The target is 1,4-dihydroxy-2-naphthoyl-CoA hydrolase from Pseudomonadota.

Target sequence: MQKRYFETSIEVRYRDTDSLGHVAAPVYYEYMLQVYLAFMHDLLDIPSDEKIPQIMGKTSCVYVAPVRYGDIVLVRSSVTRFGAKSLDVEYLMDSEGMDKRIATGSSSHVMFDYAANAPIQLSEDFKESVMRFQGSL

Starting minibinder: GKIKIESEIFDLSDFDNHEDMSDFVYKRFDLKDGDILLLMFYDKDGNLKKSYHAFAFYLEEILKEEMDNYSKVHIIVTKFENN

Structure prediction before any mutation:
Amino acid sequence: MQKRYFETSIEVRYRDTDSLGHVAAPVYYEYMLQVYLAFMHDLLDIPSDEKIPQIMGKTSCVYVAPVRYGDIVLVRSSVTRFGAKSLDVEYLMDSEGMDKRIATGSSSHVMFDYAANAPIQLSEDFKESVMRFQGSL
Amino acid sequence: GKIKIESEIFDLSDFDNHEDMSDFVYKRFDLKDGDILLLMFYDKDGNLKKSYHAFAFYLEEILKEEMDNYSKVHIIVTKFENN
């Protein structure tokens, strides 16, 4: 069974680039966050203006090739691991239409109940929803 | 509250191990576990290869994973202070 990814295309804006004309390193984190929030809002059927019940604790990015104003970045995201109160996520970032990897990323998230201000167990319903969407880890 | 940003580039070969480097960096920036770090790792040719955005309490774990893989790290610290 082939794993399914959540996908979003992002058009690189002029303000995303630095003095060399390339997307600045911190902006890649904005792309990853944008795609992950869209993924979770869609998966959990949560209105876009409500918080996802998670805290993103550690994120990384591996830089492969530069990206410039006007480029379109296809970001694919999937869950890669379930913990007791946490999950790990991967991000694959490609230049759309050129089949070229530009970056990869990862993040670790703690499940969190904002009303109770406390970490919570990763529910079986959540894991089932992820697996129904993507097929495998 | 105030946000202060401090940064420094470190040569990874100046440190014997991740534990010593972590202790040094904590002292150098007076880090608290909840401070936010951006760590940017460069190869010997000066190319940015990998970065992390994480709470400071991840620092030792990140250095354990990465310090033998790269030449330099630029550490950027975001501190949150009451005014």
């Amino acid at each position: 069974m082939q794993k399914r990814y959540f996908e979003t295309s992002i058009e690189v804006r002029y303000r995303d680039t630095d003095s060399l004309g390339h997307v600045a390193a911190p902006v890649y984190y904005e792309y990853m966050l944008q795609v992950y929030l869209a993924f979770m809002h869609d998966l959990l059927d949560i209105p876009s203006d409500e918080k996802i019940p998670q805290i993103m604790g550690k994120t990384s990015c591996v830089y492969v090739a530069p990206v410039r104003y006007g480029d379109i970045v296809l970001v694919r995201s999937s869950v890669t691991r379930f913990g007791a109160k946490s999950l790990d996520v991967e991000y694959l970032m490609d230049s759309e239409g050129m089949d070229k990897r530009i970056a990869t990323g990862s993040s670790s998230h703690v499940m969190f109940d904002y009303a109770a201000n406390a970490p919570i167990q990763l529910s079986e319903d959540f894991k089932e929803s992820v697996m129904r969407f993507q097929g495998s880890l | 509250g105030k946000i202060k940003i401090e940064s420094e580039i470190f040569d990874l070969s100046d440190f014997d191990n991740h534990e010593d480097m972590s202790d040094f960096v904590y002292k150098r920036f007076d880090l608290k576990d909840g401070d936010i770090l951006l760590l940017m790792f460069y190869d010997k040719d000066g190319n940015l290869k990998k970065s992390y955005h994480a709470f400071a309490f991840y620092l030792e774990e990140i250095l354990k994973e990465e310090m033998d893989n790269y030449s330099k790290v630029h550490i950027i610290v975001t501190k949150f202070e009451n005014n």

Every structure here is model-generated, and every binding effect is predicted from those structures rather than measured.

## Round 1: Ile62

We begin in the binder's second helix with Ile62 to Lys, which is predicted to impair binding severely. Isoleucine rests against the target's Lys58, but with lysine, no reliable bound arrangement emerges. Placing one positive charge beside another is a plausible cause. The starting design remains the running best.

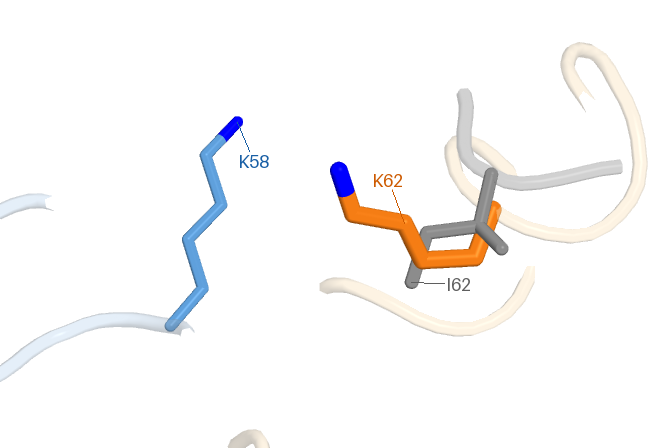
Ile62 to Lys beside target Lys58, with the old side chain gray, the new one orange and the target blue. Here and below, any dashes link polar atoms that lie close in one sampled model; only those that persist from model to model count as bonds in the text.

## Round 2: Leu48 and Tyr52

Leu48 to Val with Tyr52 to Ala is far inferior by the score. Leu48, in a binder loop, touches target Tyr63, while Tyr52, on the third strand, lies against target Lys58 and Ser60. Both replacements are smaller, so lost packing may explain why this variant cannot be placed confidently. We keep neither.

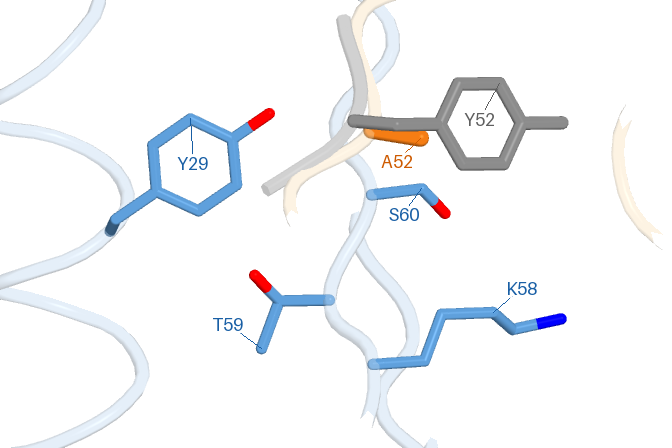
Tyr52 to Ala, with target Tyr29, Lys58, Thr59 and Ser60.

## Round 3: Tyr52 and Phe55

Tyr52 to Glu and Phe55 to Lys together are predicted to diminish binding sharply, and are dropped. The original third-strand rings cover the target's Lys58, Ser60 and Gly57. Charged side chains probably replace those broad surfaces poorly, though the new complex is too uncertain to show how.

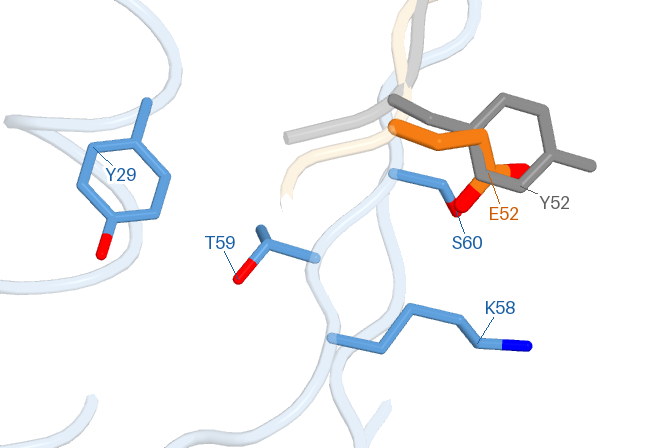
Tyr52 to Glu, near target Tyr29, Lys58, Thr59 and Ser60.

## Round 4: Phe55 and Tyr58

Next come Phe55 to Leu and Tyr58 to Leu, a pair that scores as far inferior. Both original rings meet target Gly57, and Tyr58, from the second helix, also reaches target Lys58. The leucines yield no dependable pose, suggesting that hydrophobicity alone is insufficient at one or both sites. We discard them.

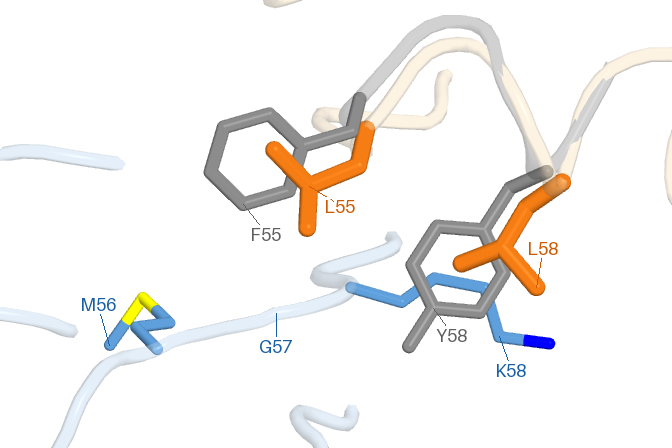
Phe55 to Leu and Tyr58 to Leu, with target Met56, Gly57 and Lys58.

## Round 5: Leu48

On its own, Leu48 to Lys is predicted to impair binding greatly. Leucine offers a nonpolar surface to the target's Tyr63, whereas lysine leaves the binder's placement uncertain. This spot seems to prefer hydrophobic packing to a charge. We still hold the starting design.

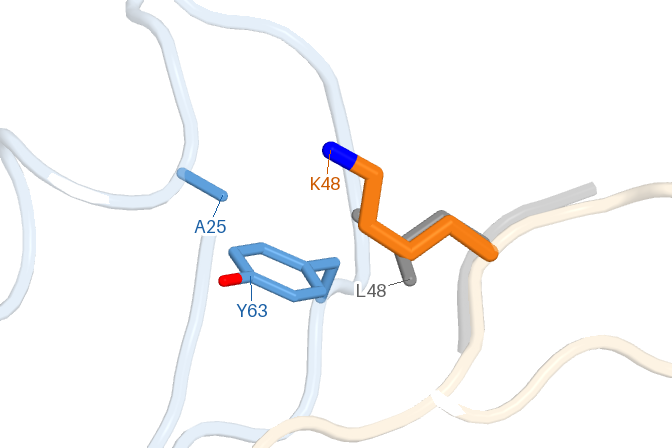
Leu48 to Lys, beside target Ala25 and Tyr63.

## Round 6: Ile5 and Tyr52

Ile5 to Thr with Tyr52 to Trp is predicted to improve binding, and both enter the running best. Tryptophan preserves the backbone hydrogen bond to target Tyr29 and the packing against target Lys58 and Ser60, and adds contact with Thr59 between them. Binder position 5, on the first strand, makes no consistent target contact before or after. The larger ring is the likelier explanation, but the substitutions are not tested separately.

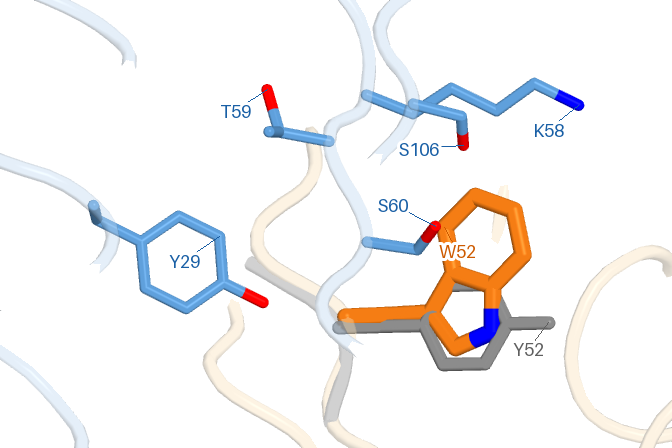
Tyr52 to Trp, among target Tyr29, Lys58, Thr59, Ser60 and Ser106.

## Round 7: Trp52 and Phe55

By the score, Trp52 to Tyr plus Phe55 to Ile is far inferior to the running best, which stands. Tyrosine gives up target Thr59. In the running best, the binder's Phe55 touches target Ile55 and Gly57 and shares a backbone hydrogen bond with the latter; its replacement only grazes Gly57. Both losses may contribute.

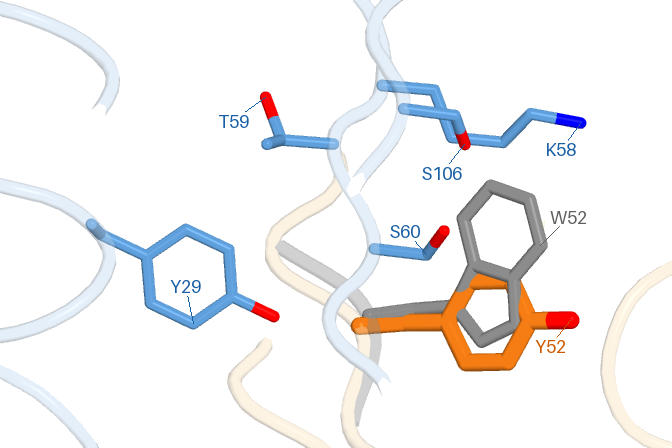
Trp52 to Tyr, with target Tyr29, Lys58, Thr59, Ser60 and Ser106.

## Round 8: Ser51 and Phe55

Combining Ser51 to Gln with Phe55 to Tyr is predicted to diminish binding greatly, so neither stays. Ser51, on the binder's third strand, hydrogen-bonds to target Tyr29 and Tyr63 and pairs its backbone with target Cys61. The variant gives no trustworthy complex. Glutamine may be too long, or the added hydroxyl at position 55 may fit poorly near target Gly57.

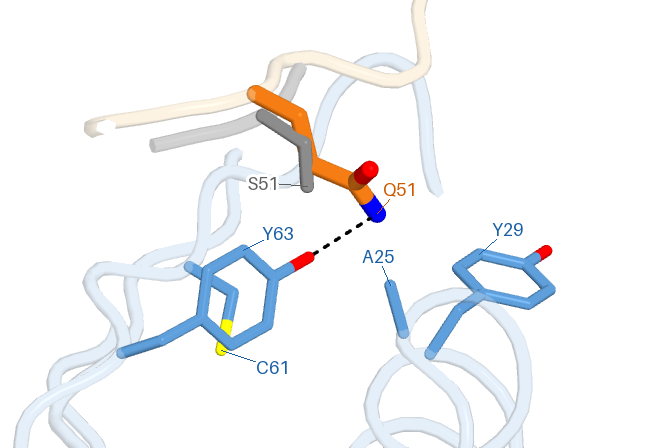
Ser51 to Gln, near target Ala25, Tyr29, Cys61 and Tyr63.

## Round 9: Ser51

Ser51 to Ile alone is far inferior by the score and is set aside. Isoleucine brings bulk and has no hydroxyl to offer the target's two tyrosines, and no convincing pose results. The inference is that serine's small size, its polarity, or both matter here.

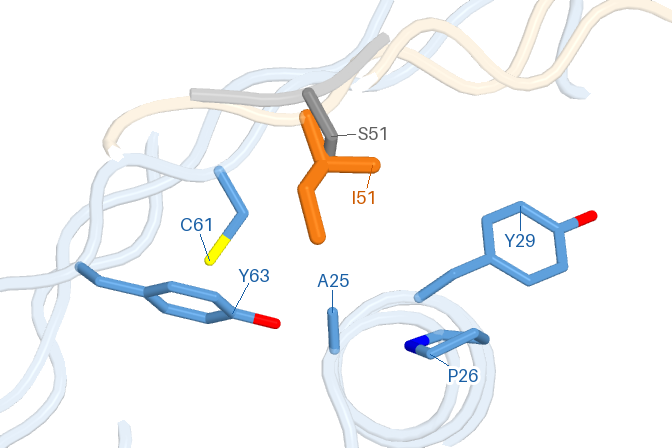
Ser51 to Ile, with target Ala25, Pro26, Tyr29, Cys61 and Tyr63.

## Round 10: Leu38

On the binder's second strand, Leu38 to Phe is predicted to boost binding. Leucine only brushes target Tyr29, while phenylalanine settles against both Pro26 and Tyr29 in a target helix. The larger ring appears to bridge a gap, and this single substitution joins the running best.

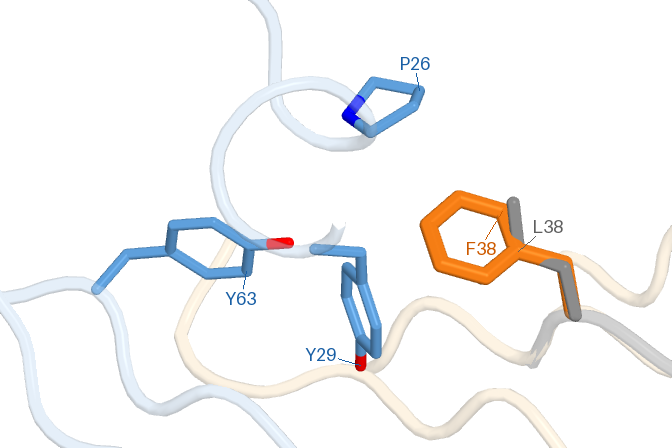
Leu38 to Phe, beside target Pro26, Tyr29 and Tyr63.

## Round 11: Lys50 and Ser51

Lys50 to Arg with Ser51 to Leu is predicted to impair binding heavily, and we keep neither. Lys50, on the third strand, leans on target Val62, but the variant's contacts cannot be read with confidence. Since arginine retains the charge, suspicion falls on another bulky replacement for Ser51, although arginine is not cleared.

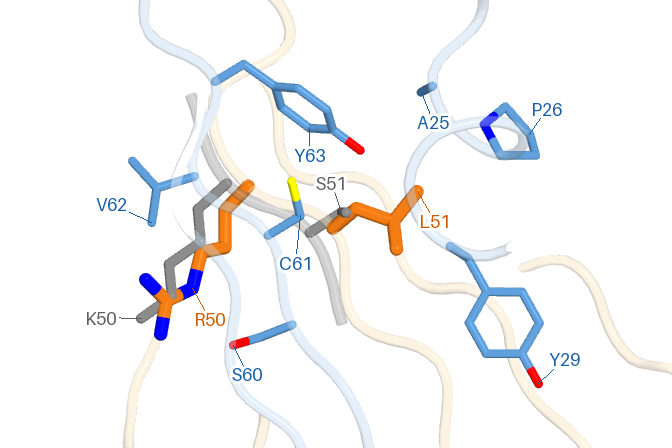
Lys50 to Arg and Ser51 to Leu, with target residues including Tyr29, Cys61, Val62 and Tyr63.

## Round 12: Tyr58 and Glu61

In the second helix, Tyr58 to Trp with Glu61 to Lys is inferior by the score. Tryptophan keeps contact with target Lys58 but loses Gly57. The new lysine forfeits Glu61's salt bridge to target Lys58 and finds no steady partner. The backbone bond from binder Phe55 to target Gly57 also disappears, suggesting the disturbance spreads to the strand. The running best is unchanged.

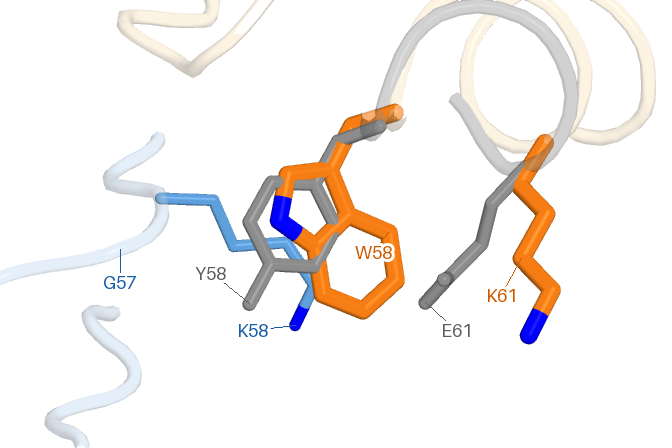
Tyr58 to Trp and Glu61 to Lys, near target Gly57 and Lys58.

## Round 13: Phe55 and Tyr58

Pairing Phe55 to Leu with Tyr58 to Arg is predicted to diminish binding steeply. Leucine loses the hold on target Ile55 and Gly57, backbone bond included. Arginine puts a positive charge near target Lys58, where tyrosine supplies packing. Lost contact and repulsion probably combine, and both substitutions are dropped.

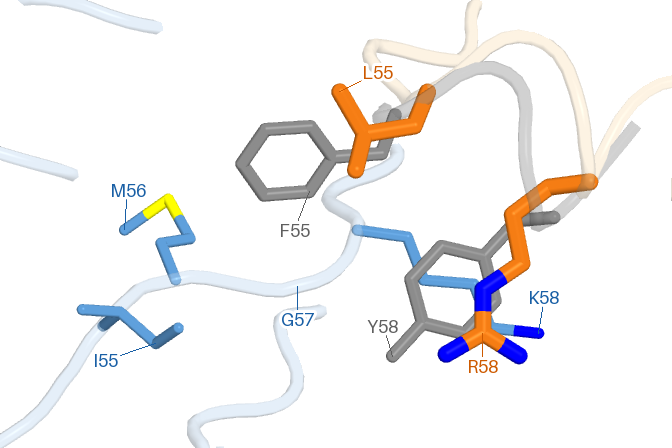
Phe55 to Leu and Tyr58 to Arg, with target Ile55, Met56, Gly57 and Lys58.

## Round 14: Ile9

Ile9 to Glu leaves predicted binding essentially unchanged. Neither residue engages the target consistently from this first-strand position, which may be why a new charge is tolerated. The running best retains isoleucine.

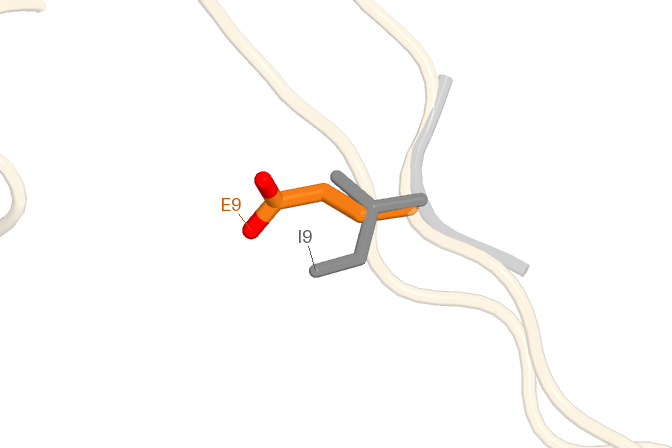
Ile9 to Glu, with no target residue near enough to draw.

## Round 15: His53 and Ile76

Together, His53 to Arg and Ile76 to Thr are superior by the score, and both are carried forward. On the third strand, arginine, like histidine, lies against target Tyr29 and pairs its backbone with target Thr59. Position 76, on the fourth strand, has no lasting target contact either way. The contacts do not explain this gain.

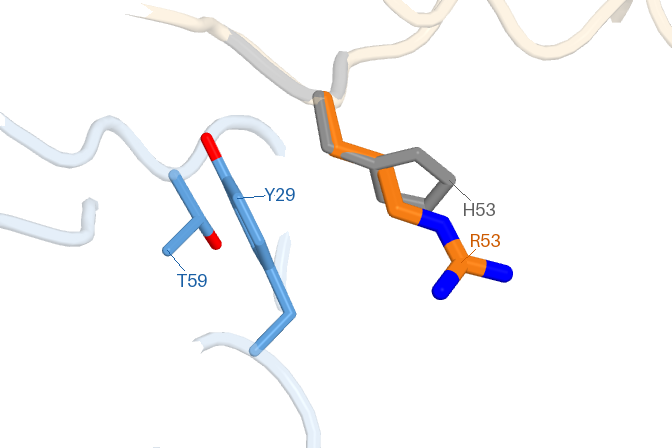
His53 to Arg, beside target Tyr29 and Thr59.

## Round 16: Leu48 and Glu61

Leu48 to Glu with Glu61 to Arg is predicted to impair binding severely, and neither is kept. Leucine's packing against target Tyr63 gives way to glancing contacts with Tyr63 and Ala25. Arginine replaces the salt bridge to target Lys58 with probable repulsion. Elsewhere, binder Met40 gains contact with target Tyr63, apparently too little compensation, while binder Phe38 loses target Pro26.

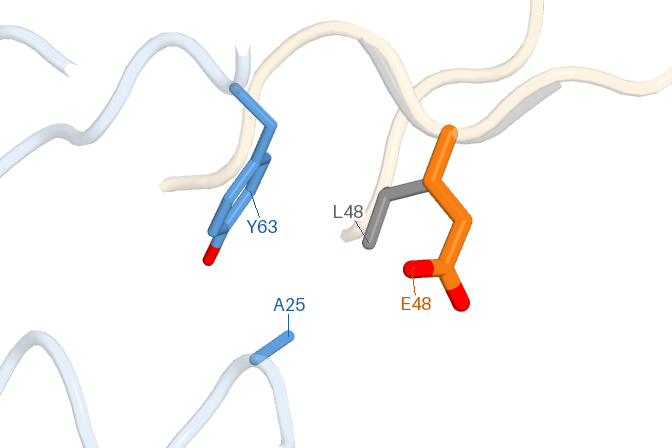
Leu48 to Glu, with target Ala25 and Tyr63.

## What the predictions favor

The overall best carries Ile5 to Thr, Leu38 to Phe, Tyr52 to Trp, His53 to Arg and Ile76 to Thr. It is far superior to the start by the score, with a confidently modelled interface.

Final sequence: GKIKTESEIFDLSDFDNHEDMSDFVYKRFDLKDGDILFLMFYDKDGNLKKSWRAFAFYLEEILKEEMDNYSKVHITVTKFENN

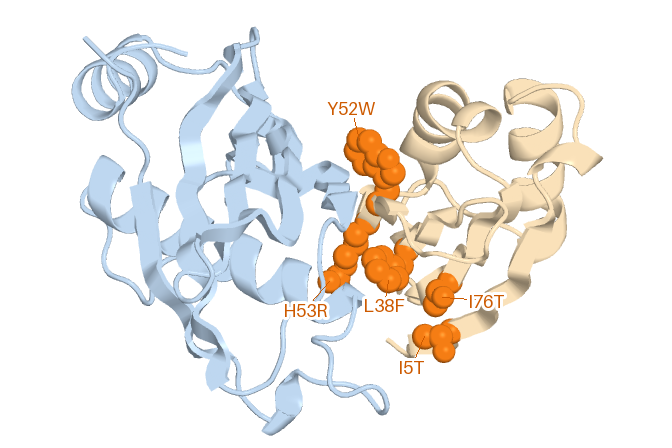
The whole final complex, with the target pale blue, the binder pale orange and side chains that differ from the start as orange spheres.

The predictions favor a binder strand paired along the target's strand, with backbone hydrogen bonds from binder positions 49, 51, 53 and 55 to target Tyr63, Cys61, Thr59 and Gly57, respectively. On that binder strand, they favor small, polar serine at 51 and aromatic rings at 52 and 55, with tryptophan and phenylalanine in the best design. Arginine fits at 53, though its own contribution is unresolved.

Around the strand, they favor leucine at 48 against target Tyr63 and phenylalanine at 38 against target Pro26 and Tyr29. The target's Lys58 is best met by tyrosine at binder position 58 and negatively charged glutamate at 61.

They argue against bulk at binder position 51, charge at 48, loss of the interface rings, and positive side chains at 58, 61 or 62. Because many substitutions come in pairs, the firmest warnings are those tested alone: lysine at 48 or 62, and isoleucine at 51.